The target is an endonuclease from Bacteria candidate phyla.

Target sequence: MYYVYILRSGSNNKYYIGYTSDLNQRIKSHNSGRNKSTKVGIPWKVVHNEQFEDKKSAWLREKQIKDYKGGEAFKKLINGGVA

Starting binder sequence: SRRERRELREARDSLIDMISFTIDAQEFLQDSIEGGERDEESRRFIREIQRDHRRNRRERRELRRRFPIPELFDELEEFQEEVSALFDEYFRGQ

This is the structural model for those sequences.
């Protein structure tokens, strides 16, 4: 099982988009400060995730979400669409 | 200046994106090596990831020339070389 996830920083309100096979362990890793790209934004909270059986599909989805560049498609994704 | 600060922030954001990509590529490759995923479709897919990895290395070198901040670039360079070795290991395996 593979996951694409989006974190939001509680300290600077930035987003982080990632890929992993173990979502709980990866989120703990980000919040422990072992990852330099996310250290400055601790604490991180998951605001969206998607589950895949196929890692190629997960990889392509992560790339697609990163390609949104924080635009309207991204905002709809993290807000659950028009609500 | 305001322009210089903006350009530096943009460069730092690009490096963060490169680190993020490299973390994910490392995990994908390690999983593929451990799983023995060497069929033609898998190899073609990983070659696409390798192409993006190589582009990131070129962009890192360009950014280093414009913003010589060794501490920031040295760690990314080492990490990217570690992942480059994983690509070599993957394609060397049959």
């Amino acid at each position: 099982m593979y996951y694409v996830y989006i974190l939001r920083s509680g300290s600077n309100n930035k987003y982080y988009i990632g890929y992993t096979s173990d979502l709980n362990q990866r989120i703990k890793s980000h919040n422990s400060g072992r990852n330099k790209s996310t250290k400055v934004g601790i604490p991180w909270k998951v605001v969206h995730n998607e589950q895949f059986e196929d890692k190629k599909s997960a990889w392509l989805r992560e790339k697609q979400i990163k390609d949104y560049k924080g635009g309207e498609a991204f905002k709809k994704l993290i807000n659950g669409g028009v609500a | 200046s305001r322009r210089e600060r903006r350009e530096l922030r943009e460069a730092r954001d690009s490096l963060i994106d490169m680190i993020s990509f490299t973390i994910d590529a490392q995990e994908f490759l390690q999983d593929s090596i451990e799983g023995g995923e060497r069929d033609e479709e898998s190899r073609r897919f990983i070659r696409e990831i390798q192409r993006d990895h190589r582009r990131n290395r070129r962009e890192r070198r360009e950014l280093r020339r414009r913003f010589p901040i060794p501490e920031l670039f040295d760690e990314l360079e080492e990490f990217q070389e570690e992942v480059s070795a994983l690509f070599d290991e993957y394609f060397r395996g049959q």

All structures, and every gain, loss or lack of change in binding described here, come from computation rather than measurement.

## Mutant 1

S20T/I23L/E37K causes a large decrease in predicted affinity. In the starting design, the binder's first helix uses S20 to hydrogen-bond with target Y16 and K66, while I23 only grazes the surface. Binder E37, in a loop, forms a salt bridge with target K55. The mutant cannot be placed reliably on the target. A lysine facing K55 would replace attraction with repulsion, but the edits cannot be judged separately.

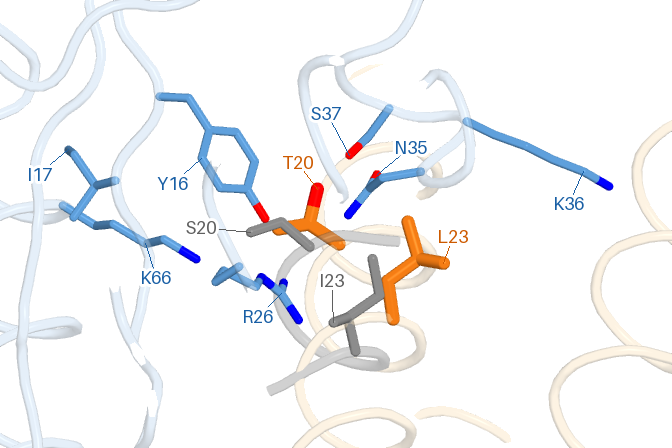
S20T and I23L near target Y16, R26, S37 and K66, with old side chains gray, new ones orange and target residues blue. Here and below, any dashes link polar atoms that lie close in one sampled model; some don't hold up in repeat predictions, and the text doesn't count them.

## Mutant 2

E59Q is predicted to bind much more weakly than the starting design, which remains the running best. Neither side chain at this position in the second helix keeps contact with the target. Elsewhere, binder E27 loses a hydrogen bond to target S21, and binder D31 settles against target K55. These small shifts do not explain so large a decrease.

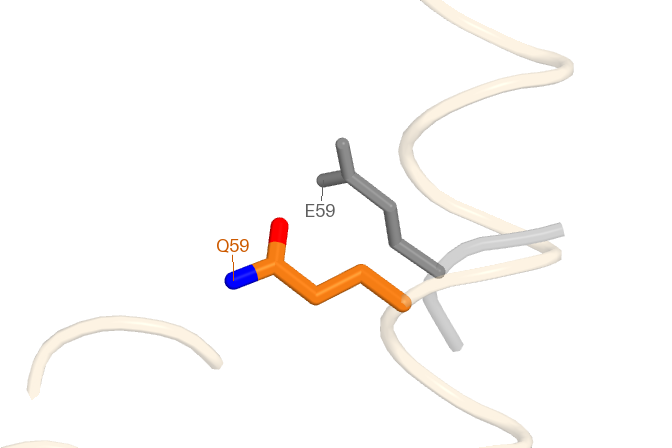
E59Q, with no target residue close enough to draw.

## Mutant 3

With S20I/E27T/F45H, the binder is far less likely to bind, by the model. Binder E27, in the first helix, normally lies against target Y19 and T20, hydrogen-bonds with T20 and S21, and forms a salt bridge with R26. Binder F45, in the second helix, covers target K56, W59 and L60. No dependable complex emerges for the mutant. Isoleucine lacks serine's hydroxyl, threonine lacks glutamate's reach and charge, and histidine is more polar than phenylalanine, so any of the edits could contribute.

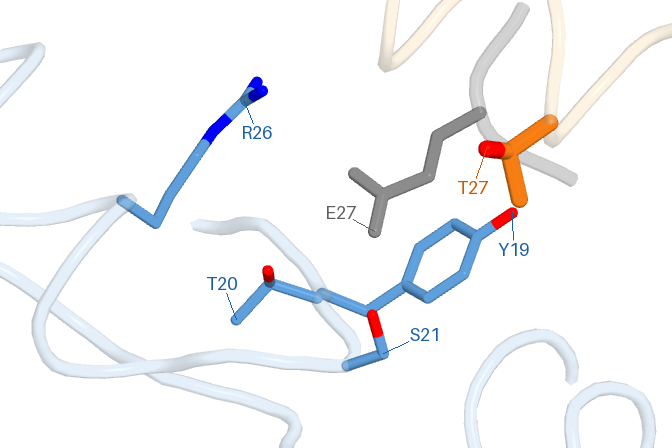
E27T beside target Y19, T20, S21 and R26.

## Mutant 4

Predicted affinity decreases sharply for E27R/F28N/E37I. In the running best, the binder's F28 ring nestles among target Y19, K55, K56 and W59. The mutant's position on the target is uncertain, but the chemistry suggests several problems. Asparagine offers little nonpolar surface to those neighbors, arginine brings a positive charge toward target R26, and isoleucine cannot form a salt bridge with target K55.

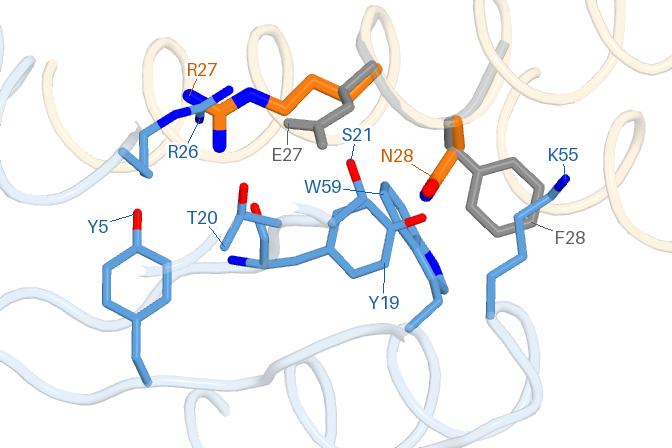
E27R and F28N, overlaid on the earlier design's pose, near target Y19, R26, K55 and W59.

## Mutant 5

D13K/E27K/D31N also gives much weaker predicted binding. Binder D13 only brushes target K14, but D31, farther along the first helix, hydrogen-bonds with target Y2 and pairs with K55. The model finds no convincing arrangement for the mutant. Every edit removes an acid near a basic target residue, so lost charge complementarity is a plausible shared cause.

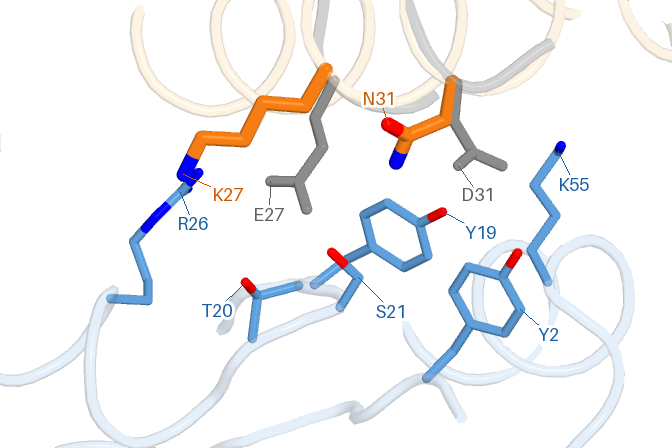
E27K and D31N, overlaid on the earlier design's pose, near target Y2, T20, S21, R26 and K55.

## Mutant 6

D24V makes binding far less likely, by the model. Binder D24, in the first helix, rests against target Y19 and W59 and forms a salt bridge with K66, although it also lies near the like-charged E62. With valine, the complex is no longer reliably predicted. This single edit suggests that the carboxylate is worth more than the relief of that repulsion, though valine's branched shape may also fit poorly.

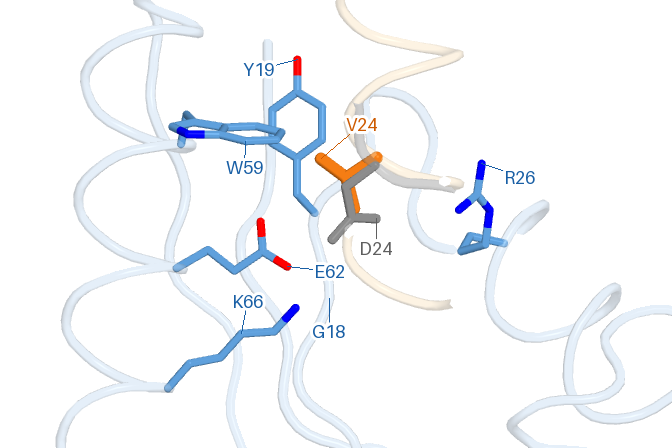
D24V, overlaid on the earlier design's pose, among target Y19, R26, W59, E62 and K66.

## Mutant 7

R3E/I23M/P68D increases predicted affinity and becomes the running best. Binder positions 3 and 68 have no lasting target contact before or after. Where I23 only skimmed the surface, M23 lies against target R26 and H30, perhaps because its longer, flexible side chain reaches farther.

Binder D31 also gains packing with target Y2, and binder L72 with target S37. Binder E75 trades its salt bridge with target K36 for a hydrogen bond to that residue's backbone. M23 offers the most direct explanation, but its effect is not isolated.

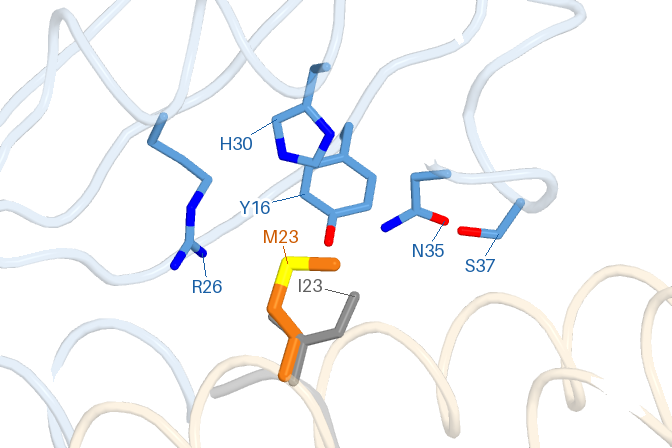
I23M near target Y16, R26, H30, N35 and S37.

## Mutant 8

F28M is predicted to bind more weakly than the running best. The binder's methionine still touches target K55 and W59 but loses the contacts that phenylalanine makes with Y19 and K56. Binder F45 also parts from target L60. Hydrophobicity alone seems insufficient here, and a broad, flat ring probably fills the space better than a flexible chain.

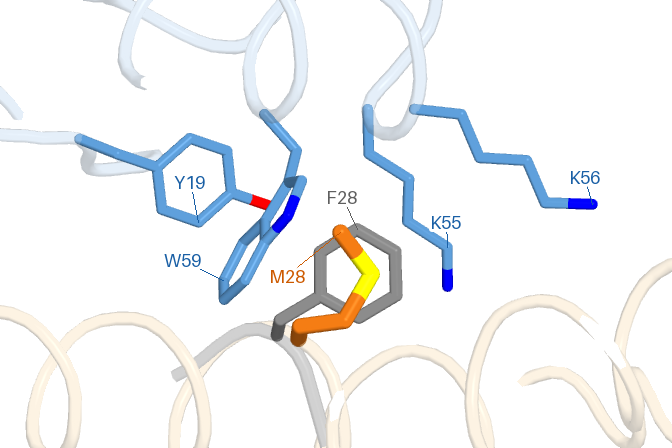
F28M among target Y19, K55, K56 and W59.

## Mutant 9

S42D leaves predicted affinity essentially unchanged and is not carried forward. In the binder's second helix, serine's hydrogen bond to target K56 becomes a salt bridge from aspartate. The new charge pair may gain little because it replaces an existing polar contact and must compete with water.

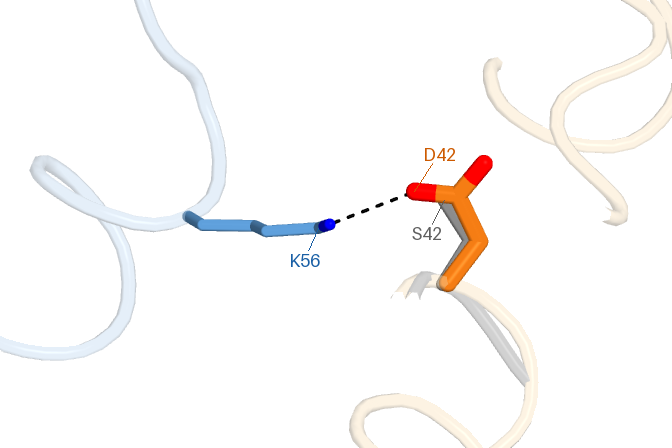
S42D beside target K56.

## Mutant 10

For E71S/L72K/E75L, predicted affinity decreases greatly. These positions in the binder's third helix face a target loop. E71 grazes target K36, L72 rests on S37, and E75 lies along K36 and hydrogen-bonds to its backbone. In the mutant, S71 and K72 make no steady contact, and L75 hardly reaches K36.

Binder M23 also gives up target R26 and gains N35, while binder D24 loses a hydrogen bond to the backbone of target Y19. Together, the edits appear to release the loop and disturb the first helix's fit.

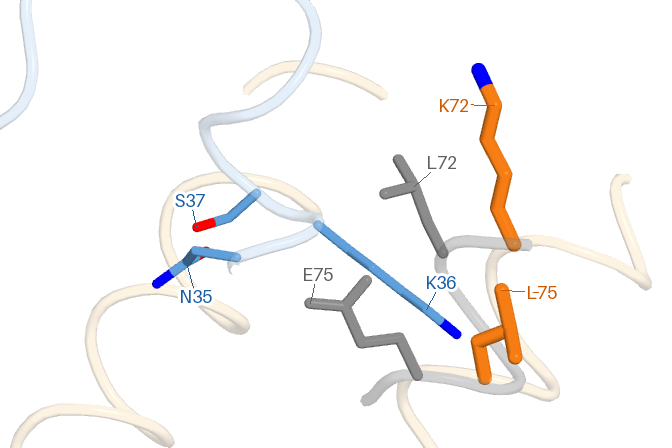
L72K and E75L near target N35, K36 and S37.

## Mutant 11

R60Y is more likely to bind, by the model, and becomes the running best. Neither residue at this site in the binder's second helix makes steady contact with the target. Binder E75 gains a hydrogen bond to target N35, so the benefit may be indirect, through helix packing or reduced positive charge. The contacts do not settle the cause.

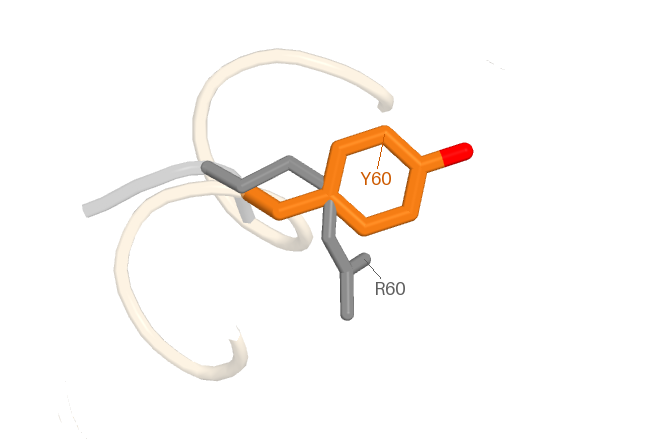
R60Y, with no target residue within drawing range.

## Mutant 12

S20Q/F28H/E41Q lowers predicted affinity by a wide margin. The edits alter the binder's hydrogen bonding to target Y16 and K66, its ring beside target Y19 and W59, and the salt bridge from its E41 to target K56. No trustworthy complex is predicted. Glutamine may be too long for position 20, and histidine too small and polar for position 28, but their shares of the loss are unknown.

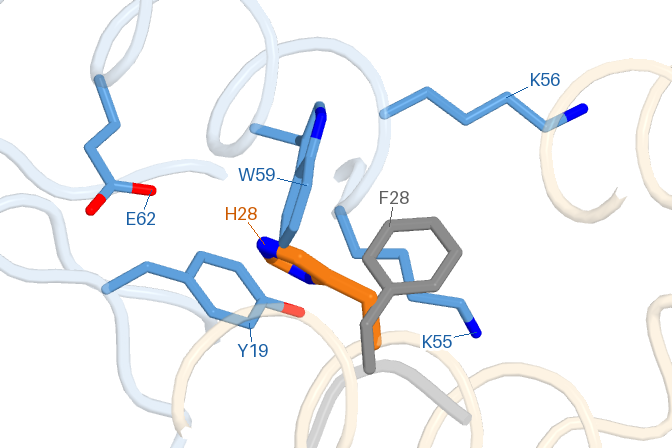
F28H, overlaid on the earlier design's pose, near target Y19, K55, K56 and W59.

## Mutant 13

Predicted affinity decreases with L8R. This position, early in the binder's first helix, has no stable target contact in either form. Binder M23 picks up contact with target H30, but binder E75 loses its packing and hydrogen bond with target N35. Replacing leucine with a charged residue may disturb the binder's own packing, though the contacts cannot establish this.

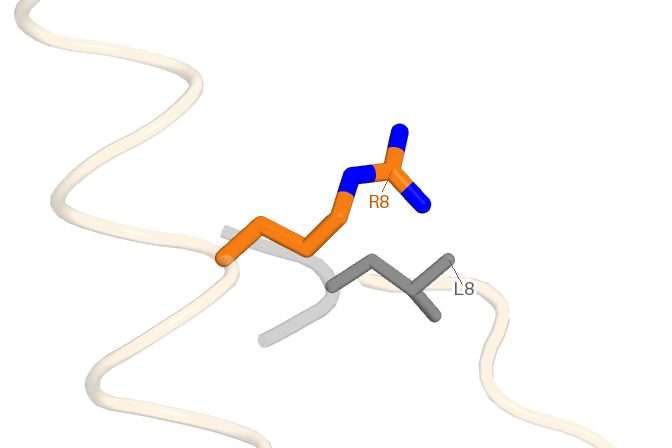
L8R, with no target residue near enough to show.

## Mutant 14

Q26V/G35N/Q50R is predicted to bind more tightly and becomes the running best. Binder positions 26 and 50 stay clear of the target, while the new asparagine at the end of the first helix just reaches target Y2, which glycine did not.

Elsewhere, binder E71 settles against target K36, and binder E75 gains a hydrogen bond to target S37. Binder E41 now lies against target K56 without a salt bridge. A better hold on the target loop may explain the increase, but no single edit can be credited.

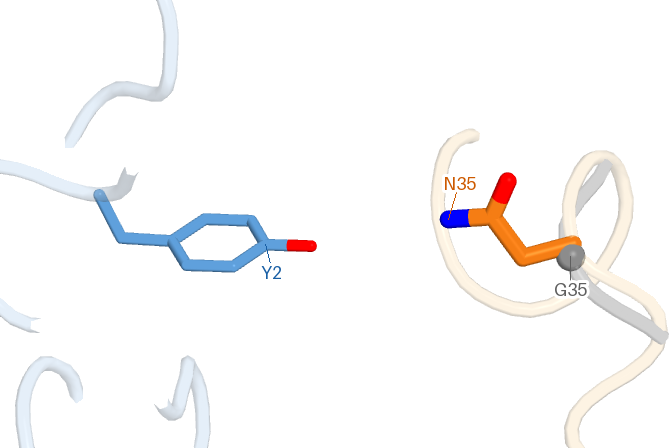
The binder's G35N beside target Y2.

## Mutant 15

S20A/F28M/D31E is predicted to bind far more weakly. Binder S20 hydrogen-bonds with target Y16, K66 and the backbone of I17, whereas alanine merely grazes K66. Binder M28 keeps target Y19, K55 and W59 but loses K56, and binder E41 and F45 lose target K56 and L60, respectively.

Binder E31 leaves aspartate's partners, target Y2 and K55, for T20, S21 and R26. That is the patch E27 occupies in the running best, which suggests that the helix has slid. Even a conservative edit can accompany a different way of docking.

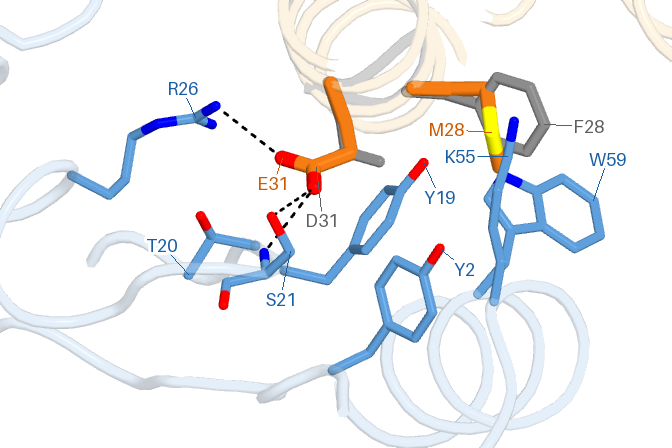
D31E and F28M, with the old binder overlaid on the new pose, near target Y2, Y19, S21, R26, K55 and W59.

## Mutant 16

S20Y produces a steep decrease in predicted affinity. The binder's tyrosine lies against target Y16 and T38 and hydrogen-bonds to the backbone of S37, but serine's bonds to Y16, I17 and K66 are gone. Binder E41 also loses contact with target K56. The site seems to need a hydroxyl on a small side chain, a reading consistent with the earlier mutants carrying threonine, isoleucine, glutamine or alanine there alongside other edits.

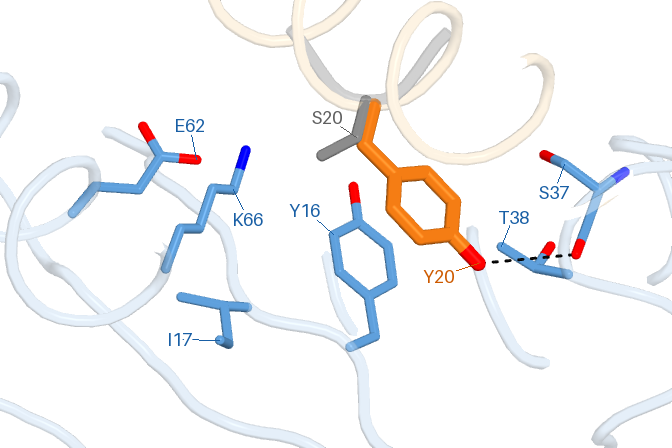
S20Y near target Y16, I17, S37, T38 and K66.

## Mutant 17

By the model, F21Y/D31K/F45N is much less likely to bind. Binder Y21 rests on target W59 as phenylalanine did. Binder K31, however, loses aspartate's hydrogen bond to target Y2 and its salt bridge with K55. Binder N45 only brushes target K56, giving up W59 and L60.

Other contacts disappear too, between binder E27 and target T20, binder F28 and target K56, and binder E75 and target N35. The charge reversal and the lost ring are the likelier causes, although neither is tested alone.

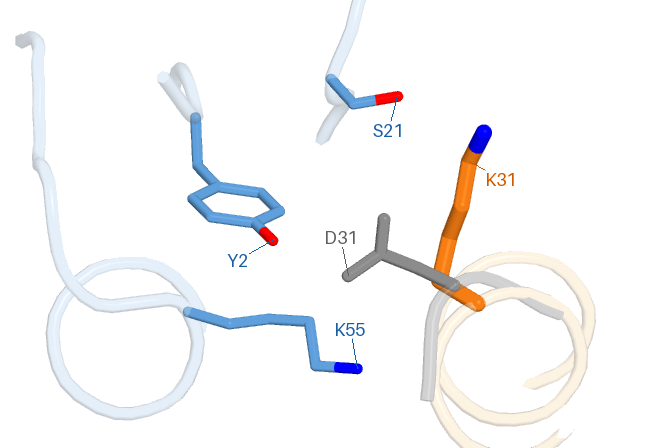
D31K near target Y2, S21 and K55.

## Mutant 18

E41W has no appreciable effect on predicted affinity, and the running best stays as it is. Tryptophan in the binder's second helix lies against target K56, just as glutamate does. Since E41 no longer forms a salt bridge in this background, the position apparently needs neither its charge nor a larger surface.

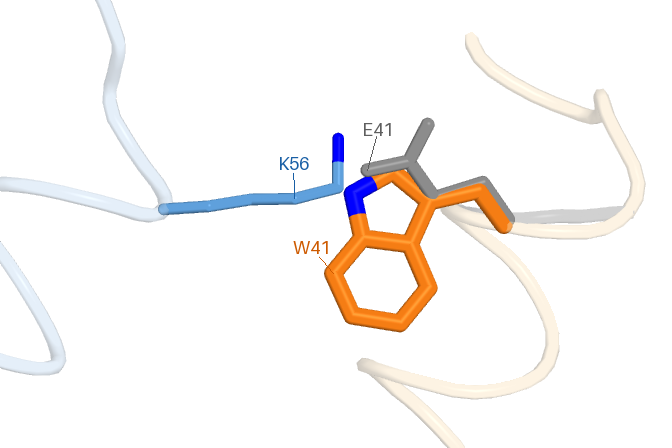
E41W beside target K56.

## What the target wants

The best design overall is mutant 14, which carries R3E/I23M/Q26V/G35N/Q50R/R60Y/P68D. Its interface is modelled with confidence, and its predicted affinity is far higher than that of the starting design.

Final binder sequence: SREERRELREARDSLIDMISFTMDAVEFLQDSIENGERDEESRRFIREIRRDHRRNRREYRELRRRFDIPELFDELEEFQEEVSALFDEYFRGQ

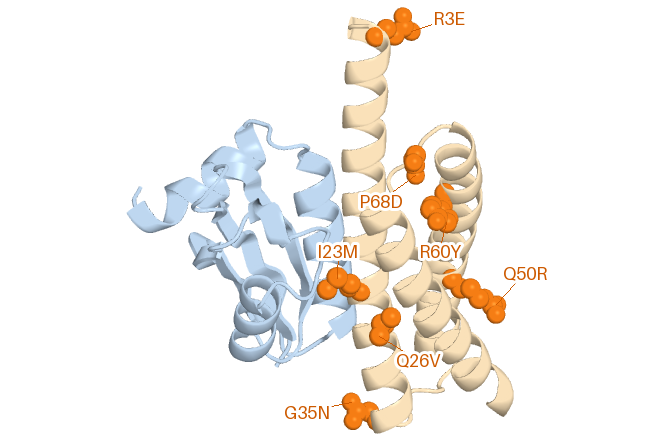
The whole final complex, with the target pale blue, the binder pale orange and side chains that differ from the start as orange spheres.

The predictions favor a first helix with a small hydroxyl side chain at binder position 20, facing target Y16, I17 and K66, and acids at positions 24, 27 and 31. In the final model, binder D24 and E27 pair with target R26, and binder D31 with target K55, which binder E37 also engages. They also favor phenylalanine at binder positions 28 and 45, around target W59 and K56, with F21 and I49 adding to the cover on W59. Single edits support S20, D24 and F28, while the case for E27, D31, E37 and F45 rests on combined edits.

In the binder's third helix, the predictions favor keeping E71, L72 and E75 against the target loop from N35 to S37, where contacts are added with each improvement. Methionine at binder position 23 accompanies a predicted gain, and positions 41 and 42 tolerate the substitutions tested singly.

The predictions argue against bulk at binder position 20, loss of the phenyl rings at 28 and 45, and neutral or basic replacements for the first helix's interface acids. Positions away from the target also need care, since single edits at binder positions 8 and 59 lower predicted affinity, while tyrosine at 60 raises it.